Designing a nanobody against an anti-sigma factor antagonist

A phenylalanine on one of the helices of the anti-sigma factor antagonist from Hydrogenophilales bacterium 28-61-23 is the landmark of the site studied here. Around it lie leucines, a pair of serines and several charged residues. The binder is a nanobody of 121 residues, numbered sequentially along its chain. All structures and binding effects are computed predictions that still await experimental confirmation.

Target sequence: MQIKLEAAPNKAVLKLNGRFDFHSHRDFRTAYEDAMQETGVHEIVIDFQDVDYLDSSALGMLLLLREKSEAVGKTVSLTGLQGMVKQVLEIANFGKLFTVTG

Starting nanobody: QVQLVESGGGLVQAGGSLRLSCAASGRISSILWMGWFRQAPGKEREFVAVVFPSVGITDYAHSVKGRFTISRDNAKNTVYLQMNSLKPEDTAVYYCAVNAVIFGGKEEEYWGQGTQVTVSS

At the start, the binder's Trp33, Phe37, Phe47, Val50 and Phe52 surround the target's Phe22. The CDR2 loop lies along the target's helix from Ser56 to Leu64, while glutamates in CDR3 pair with the target's Arg26, Arg29 and Lys68. Each design is made from the best design so far and compared with it.

The first design changes leucine 32 to tyrosine in CDR1. Of the two, the starting nanobody and the variant, the better predicted binder is the variant. Leucine rests against the target's Leu64, whereas the longer aromatic side chain reaches both Leu64 and Lys68, which may explain the gain. Tyr32 is carried forward.

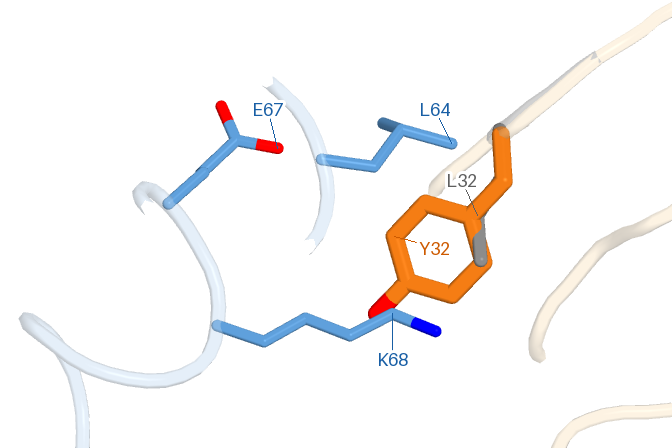
Leucine 32 to tyrosine beside the target's Leu64, Glu67 and Lys68, with the old side chain in gray, the new one in orange and target residues in blue. Here and below, any dashes link polar atoms that lie close in one sampled model; the description keeps to bonds found in a majority of the models.

Changing aspartate 59 to arginine in CDR2 gives a variant likely to bind far less avidly than the best design so far. The aspartate sits near the target's like-charged Asp55, so a positive charge might seem attractive. However, it also hydrogen bonds to the side chain and backbone of the target's Ser57. Arginine probably cannot replace those bonds, and no reliable complex is modelled.

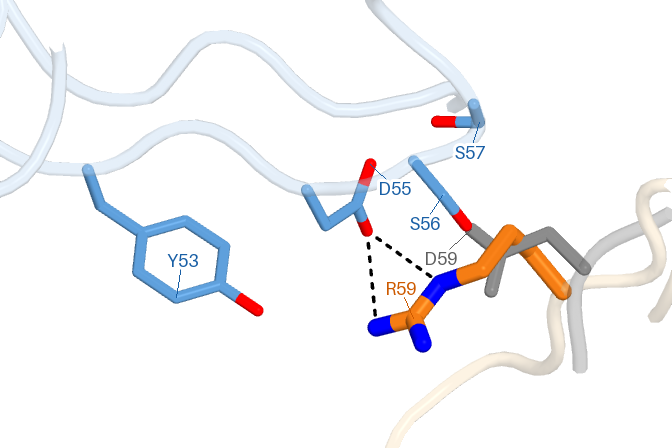
Aspartate 59 to arginine near the target's Asp55, Ser56 and Ser57.

The next design combines serine 54 to glycine in CDR2 with glutamate 107 to phenylalanine and glutamate 109 to aspartate in CDR3. It shows much poorer predicted binding, with no dependable placement on the target. The binder's Ser54 is peripheral, but Glu107 forms salt bridges with the target's Arg29 and Lys68, and Glu109 with Arg26. Removing one acid and shortening the other plausibly disrupts this pairing, though the individual effects cannot be separated.

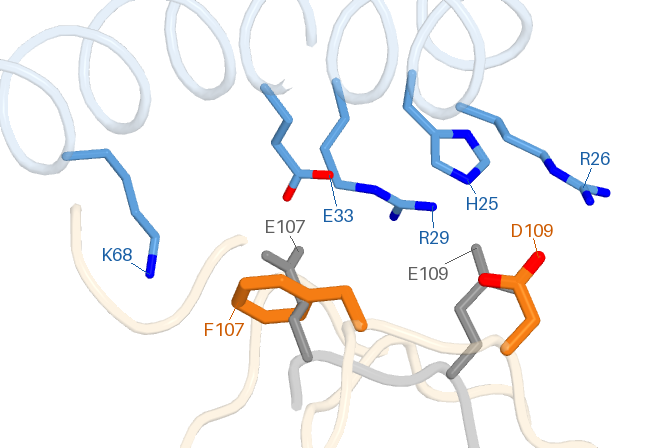
Glutamate 107 to phenylalanine and glutamate 109 to aspartate, with the target's His25, Arg26, Arg29 and Lys68.

Bearing phenylalanine 52 to methionine in CDR2, the binder is predicted to bind with about the same strength. Methionine keeps the ring's contacts with the target's Phe22, Ser57, Gly60 and Leu64, though not Met61. Nearby, the binder's Val55 gains the target's Leu64 and its Ile57 loses Leu59. A flexible nonpolar chain seems an adequate substitute, but Phe52 stays.

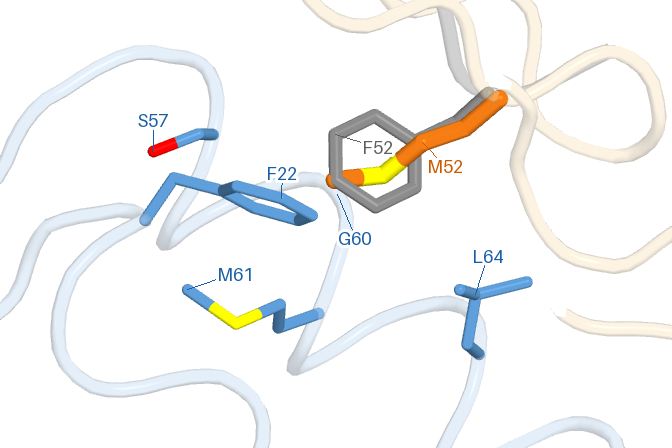
Phenylalanine 52 to methionine among the target's Phe22, Ser57, Gly60, Met61 and Leu64.

In the calculations, asparagine 99 to serine in CDR3 is predicted to strengthen binding. Although Asn99 hydrogen bonds to the target's Arg29 in the starting model, it only grazes that residue in the best design so far, as does the smaller serine. The contacts do not explain the gain. Ser99 is kept alongside Tyr32.

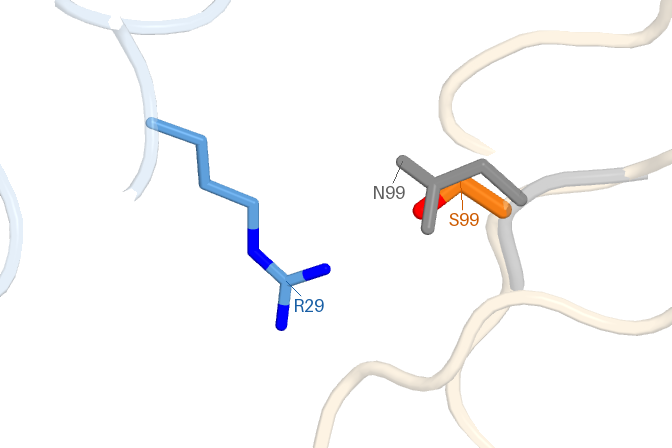
Asparagine 99 to serine beside the target's Arg29.

Another design changes aspartate 59 to leucine. Between this variant and the best design so far, the prediction favors the latter by a wide margin, and the variant has no credible bound arrangement. Leucine removes the like charge next to the target's Asp55 but cannot hydrogen bond through its side chain to Ser57. Polar bonding appears to matter more here than relief from repulsion.

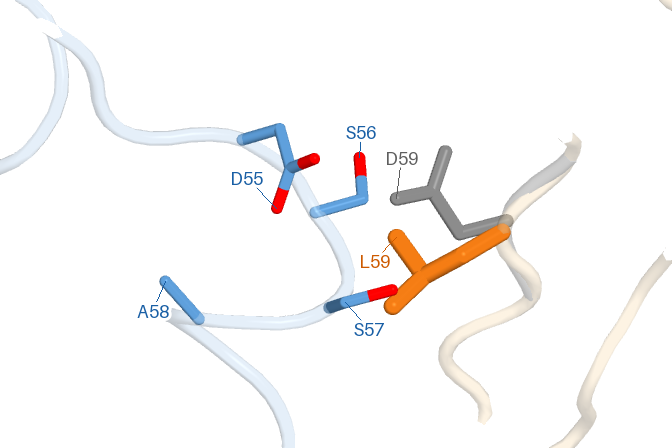
Aspartate 59 to leucine near the target's Asp55, Ser56 and Ser57.

With tyrosine 32 to histidine, valine 50 to threonine and phenylalanine 52 to asparagine, the nanobody is likely to bind much less avidly, and its position becomes uncertain. The binder's Val50 and Phe52 both lie against the target's Phe22, and Tyr32 covers Leu64. Making these positions more polar together probably leaves the hydrophobic surface poorly matched.

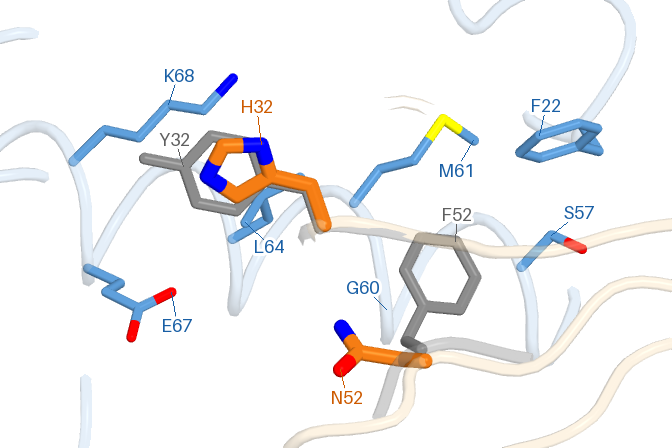
Phenylalanine 52 to asparagine and tyrosine 32 to histidine, with the target's Phe22, Met61, Leu64 and Lys68.

The variant carrying tyrosine 32 to methionine, valine 55 to serine and aspartate 59 to glutamate shows better predicted binding. Methionine keeps the target's Leu64 but gives up Lys68, serine only brushes Leu63, and the binder's Glu109 loses a hydrogen bond to His25. The longer acid at position 59 now touches the target's Asp55 as well as both serines, and hydrogen bonds to the backbone of Ser56 instead of Ser57. That new fit may offset the losses, although no mutation can be credited alone. All three join Ser99 in the best design so far.

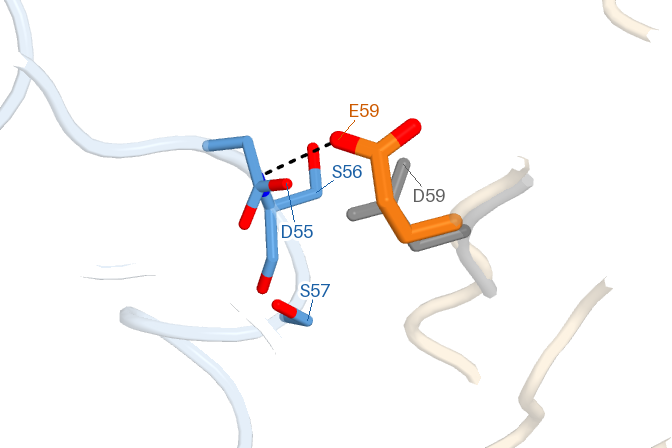
Aspartate 59 to glutamate beside the target's Asp55, Ser56 and Ser57.

With serine 54 to methionine, the binder is expected to hold the target with essentially unchanged strength. Serine scarcely reaches the target's Leu64 and Glu67, whereas methionine lies against both. Extra contact at this edge apparently adds little, and Ser54 remains.

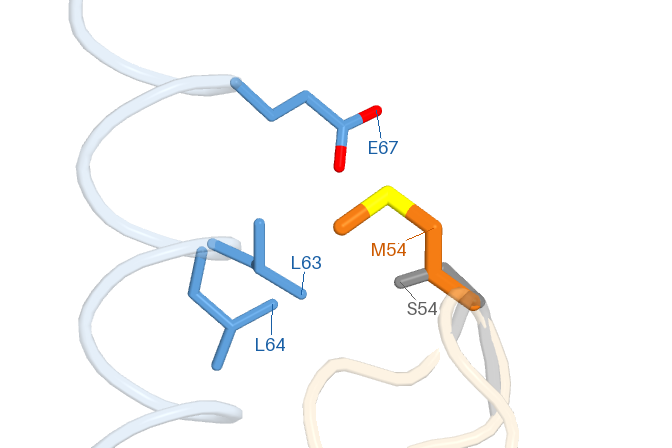
Serine 54 to methionine near the target's Leu63, Leu64 and Glu67.

Together, the CDR2 mutations serine 55 to aspartate, threonine 58 to glycine and glutamate 59 to tyrosine are predicted to weaken binding greatly. No trustworthy complex emerges. The binder's Ser55 and Thr58 make only glancing contacts, so losing the Glu59 hydrogen bond to the target's Ser56 is a natural suspect. The added charge or a more flexible loop could also contribute.

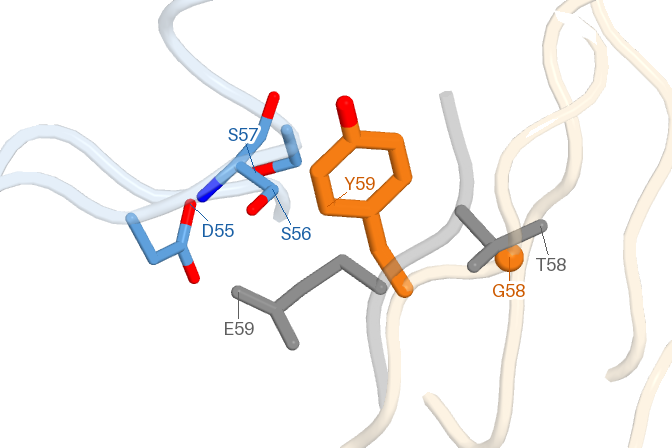
Glutamate 59 to tyrosine and threonine 58 to glycine, with the target's Asp55, Ser56 and Ser57.

The next design changes glutamate 109 to asparagine. Of the two, the best design so far is by far the better predicted binder, and the variant cannot be placed with confidence. The glutamate lies against the target's Arg26 and forms a salt bridge with it. Asparagine is both shorter and neutral, suggesting that polarity alone is insufficient without the charge, the reach or both.

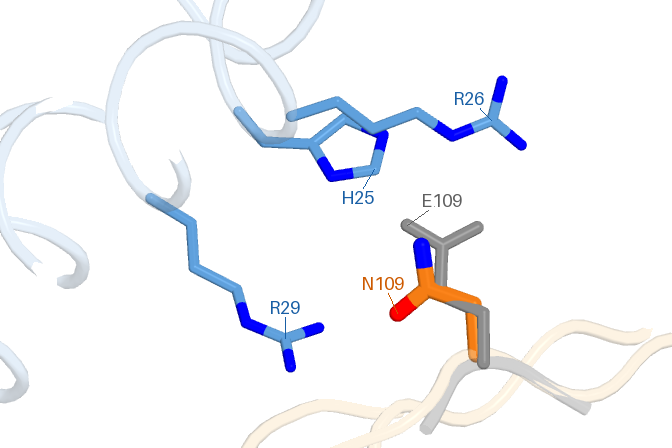
Glutamate 109 to asparagine near the target's His25, Arg26 and Arg29.

A variant with serine 55 to tryptophan, isoleucine 57 to valine and glutamate 59 to asparagine is likely to bind far less avidly. Yet it gains contacts: tryptophan covers the target's Leu63 and Leu64, and asparagine hydrogen bonds to its Asp55 and Ser56. The binder's Thr58 and Glu109 also form hydrogen bonds, to the target's Ser56 and His25 respectively. Against this, valine no longer reaches the target's Leu59, and position 59 of the binder loses its acid. These losses may matter, but the contacts do not readily explain so large a drop.

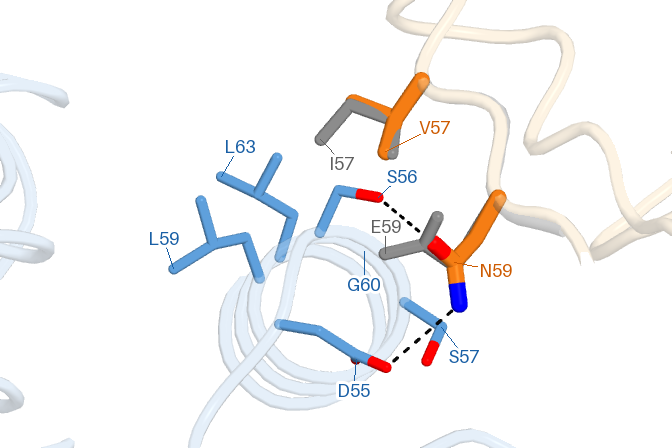
Glutamate 59 to asparagine and isoleucine 57 to valine, with the target's Asp55, Ser56, Ser57 and Leu59.

The design with isoleucine 57 to phenylalanine, serine 99 to arginine and glutamate 108 to tyrosine shows much poorer predicted binding and no well-defined complex. The binder's Ile57 fits against the target's Ser56 and Leu59, where a ring may be too bulky. Its Ser99 and Glu108 lie at the fringe of the target's Arg29, so adding a positive charge and removing a negative one could also be unfavorable.

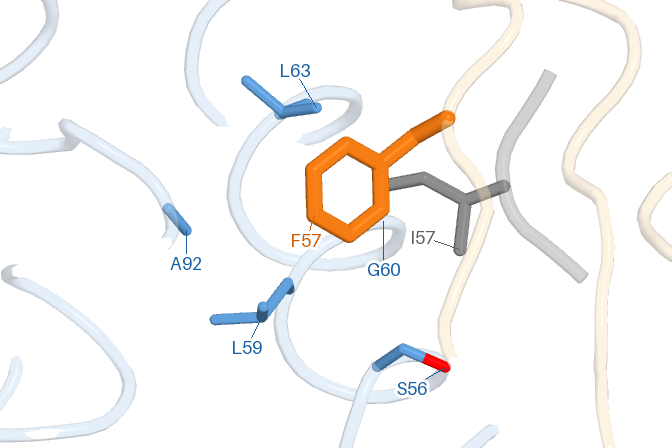
Isoleucine 57 to phenylalanine near the target's Ser56, Leu59, Gly60 and Leu63.

Bearing phenylalanine 52 to glutamine, glutamate 59 to lysine and glutamate 107 to phenylalanine, the binder is predicted to bind far less strongly, without a reliable orientation. These mutations remove the ring beside the target's Phe22, the acid bonded to Ser56, and the salt bridges to Arg29 and Lys68. Any of these losses could be responsible.

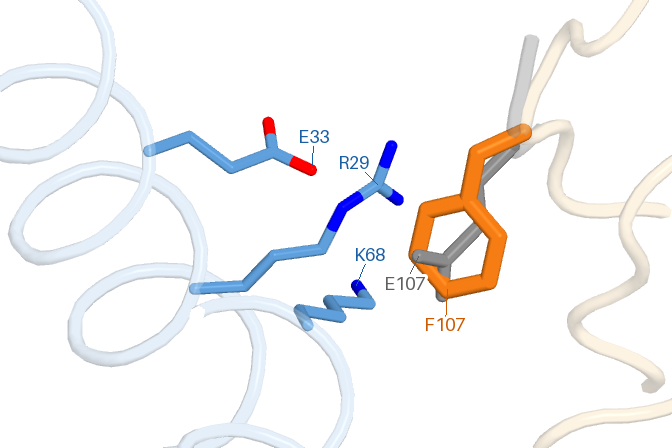
Glutamate 107 to phenylalanine with the target's Arg29, Glu33 and Lys68.

On its own, glutamate 59 to methionine is computed to weaken binding sharply, and the complex is left unresolved. Methionine has similar reach but lacks the carboxylate that can accept a hydrogen bond from the backbone of the target's Ser56. As with leucine, a nonpolar side chain seems unsuited to the start of this helix, where exposed backbone amides typically favor an acid.

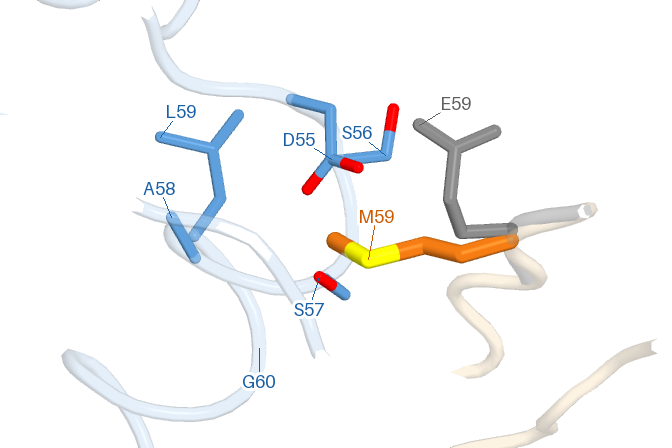
Glutamate 59 to methionine near the target's Asp55, Ser56 and Ser57.

A further design changes isoleucine 57 to arginine. The best design so far is much the stronger predicted binder of the pair, with no convincing fit found for the variant. Isoleucine provides a compact nonpolar surface against the target's Ser56 and Leu59, which a long, charged side chain presumably cannot reproduce.

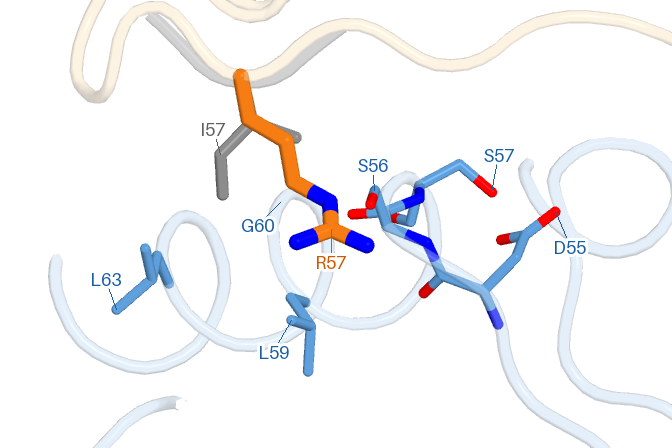
Isoleucine 57 to arginine near the target's Ser56, Leu59 and Leu63.

The phenylalanine 52 to arginine variant is likely to bind the target far less avidly, and its binding mode is uncertain. Phenylalanine sits over the target's Gly60, flanked by Phe22, Met61 and Leu64. Since methionine is tolerated, the probable difficulty is burying a charge in this hydrophobic patch, rather than losing the ring.

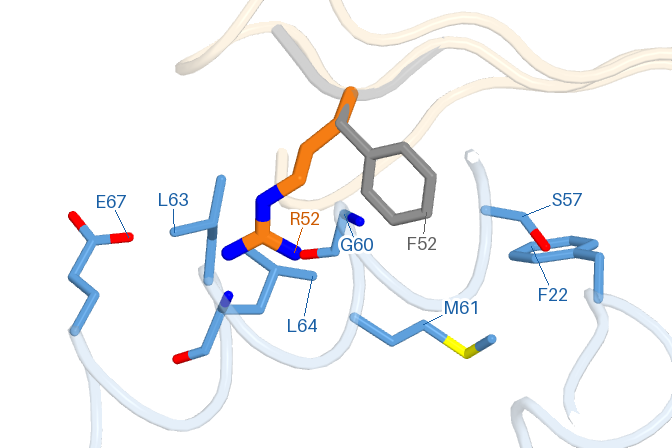
Phenylalanine 52 to arginine among the target's Phe22, Gly60, Met61 and Leu64.

The design with tryptophan 33 to leucine in CDR1 shows poorer predicted binding. Leucine still touches the target's Phe22 and His25, but presumably covers these rings less fully than the broad indole does. Elsewhere, the binder's Ile57 gains contact with the target's Gly60, while Glu109 loses its packing against Arg26. Trp33 is retained.

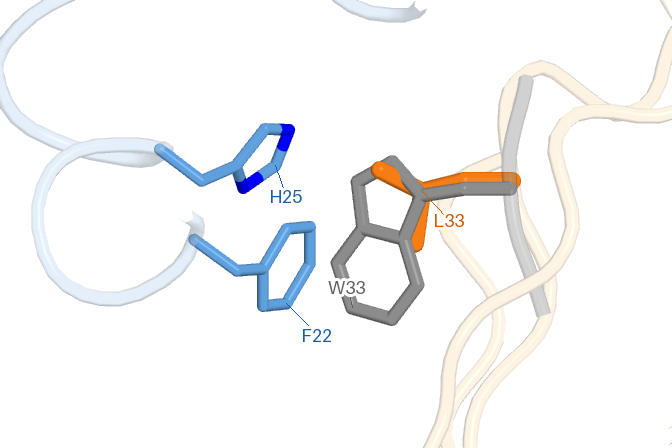
Tryptophan 33 to leucine beside the target's Phe22 and His25.

With methionine 32 to leucine, which restores the starting residue, the binder is predicted to bind with about the same strength. Both side chains rest on the target's Leu64, so either seems sufficient in this background. Met32 stays.

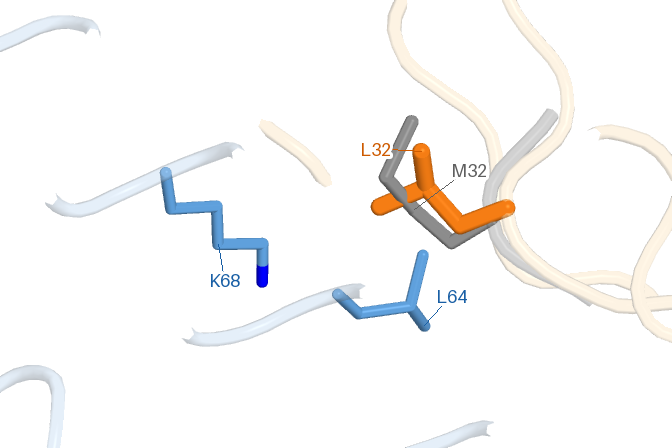
Methionine 32 to leucine near the target's Leu64 and Lys68.

The best design overall differs from the start by leucine 32 to methionine, valine 55 to serine, aspartate 59 to glutamate and asparagine 99 to serine. It is predicted to bind far better than the starting nanobody, and its interface is modelled with confidence.

Final nanobody: QVQLVESGGGLVQAGGSLRLSCAASGRISSIMWMGWFRQAPGKEREFVAVVFPSSGITEYAHSVKGRFTISRDNAKNTVYLQMNSLKPEDTAVYYCAVSAVIFGGKEEEYWGQGTQVTVSS

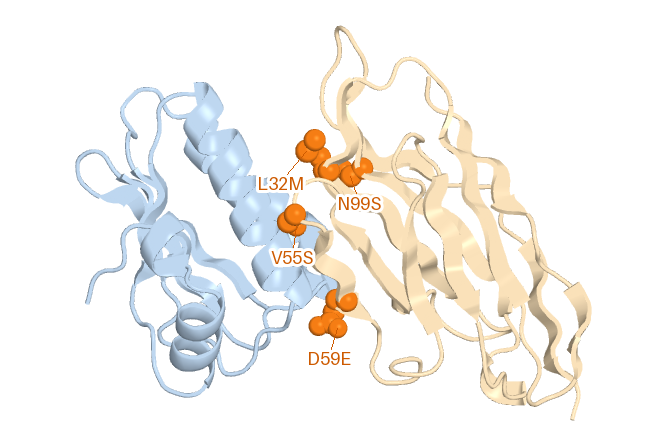
The whole final complex, with the target in pale blue, the binder in pale orange and the side chains that differ from the start as orange spheres.

For this target, the predictions favor a hydrophobic enclosure around its Phe22, formed by the binder's Trp33, Phe37, Phe47, Val50 and Phe52, although the framework pair Phe37 and Phe47 is untested. Position 33 prefers tryptophan to leucine, and position 52 accepts phenylalanine or methionine. Isoleucine at position 57 suits the target's Leu59. Position 32 can meet the target's Leu64 with methionine or leucine, and tyrosine improves on leucine in the starting background.

Around this core, the predictions favor acids: glutamate or aspartate at binder position 59, bonded to the target's Ser56 or Ser57 despite the neighboring Asp55, and Glu109 opposite the target's Arg26. Glu107 appears well matched to the target's Arg29 and Lys68, though it is only ever replaced in combination. Serine is preferred to asparagine at binder position 99, and extra bulk at position 54 brings no clear benefit. The changes to avoid, on these calculations, are arginine at positions 52 or 57, a basic or nonpolar residue at 59, and loss of the glutamate at 109.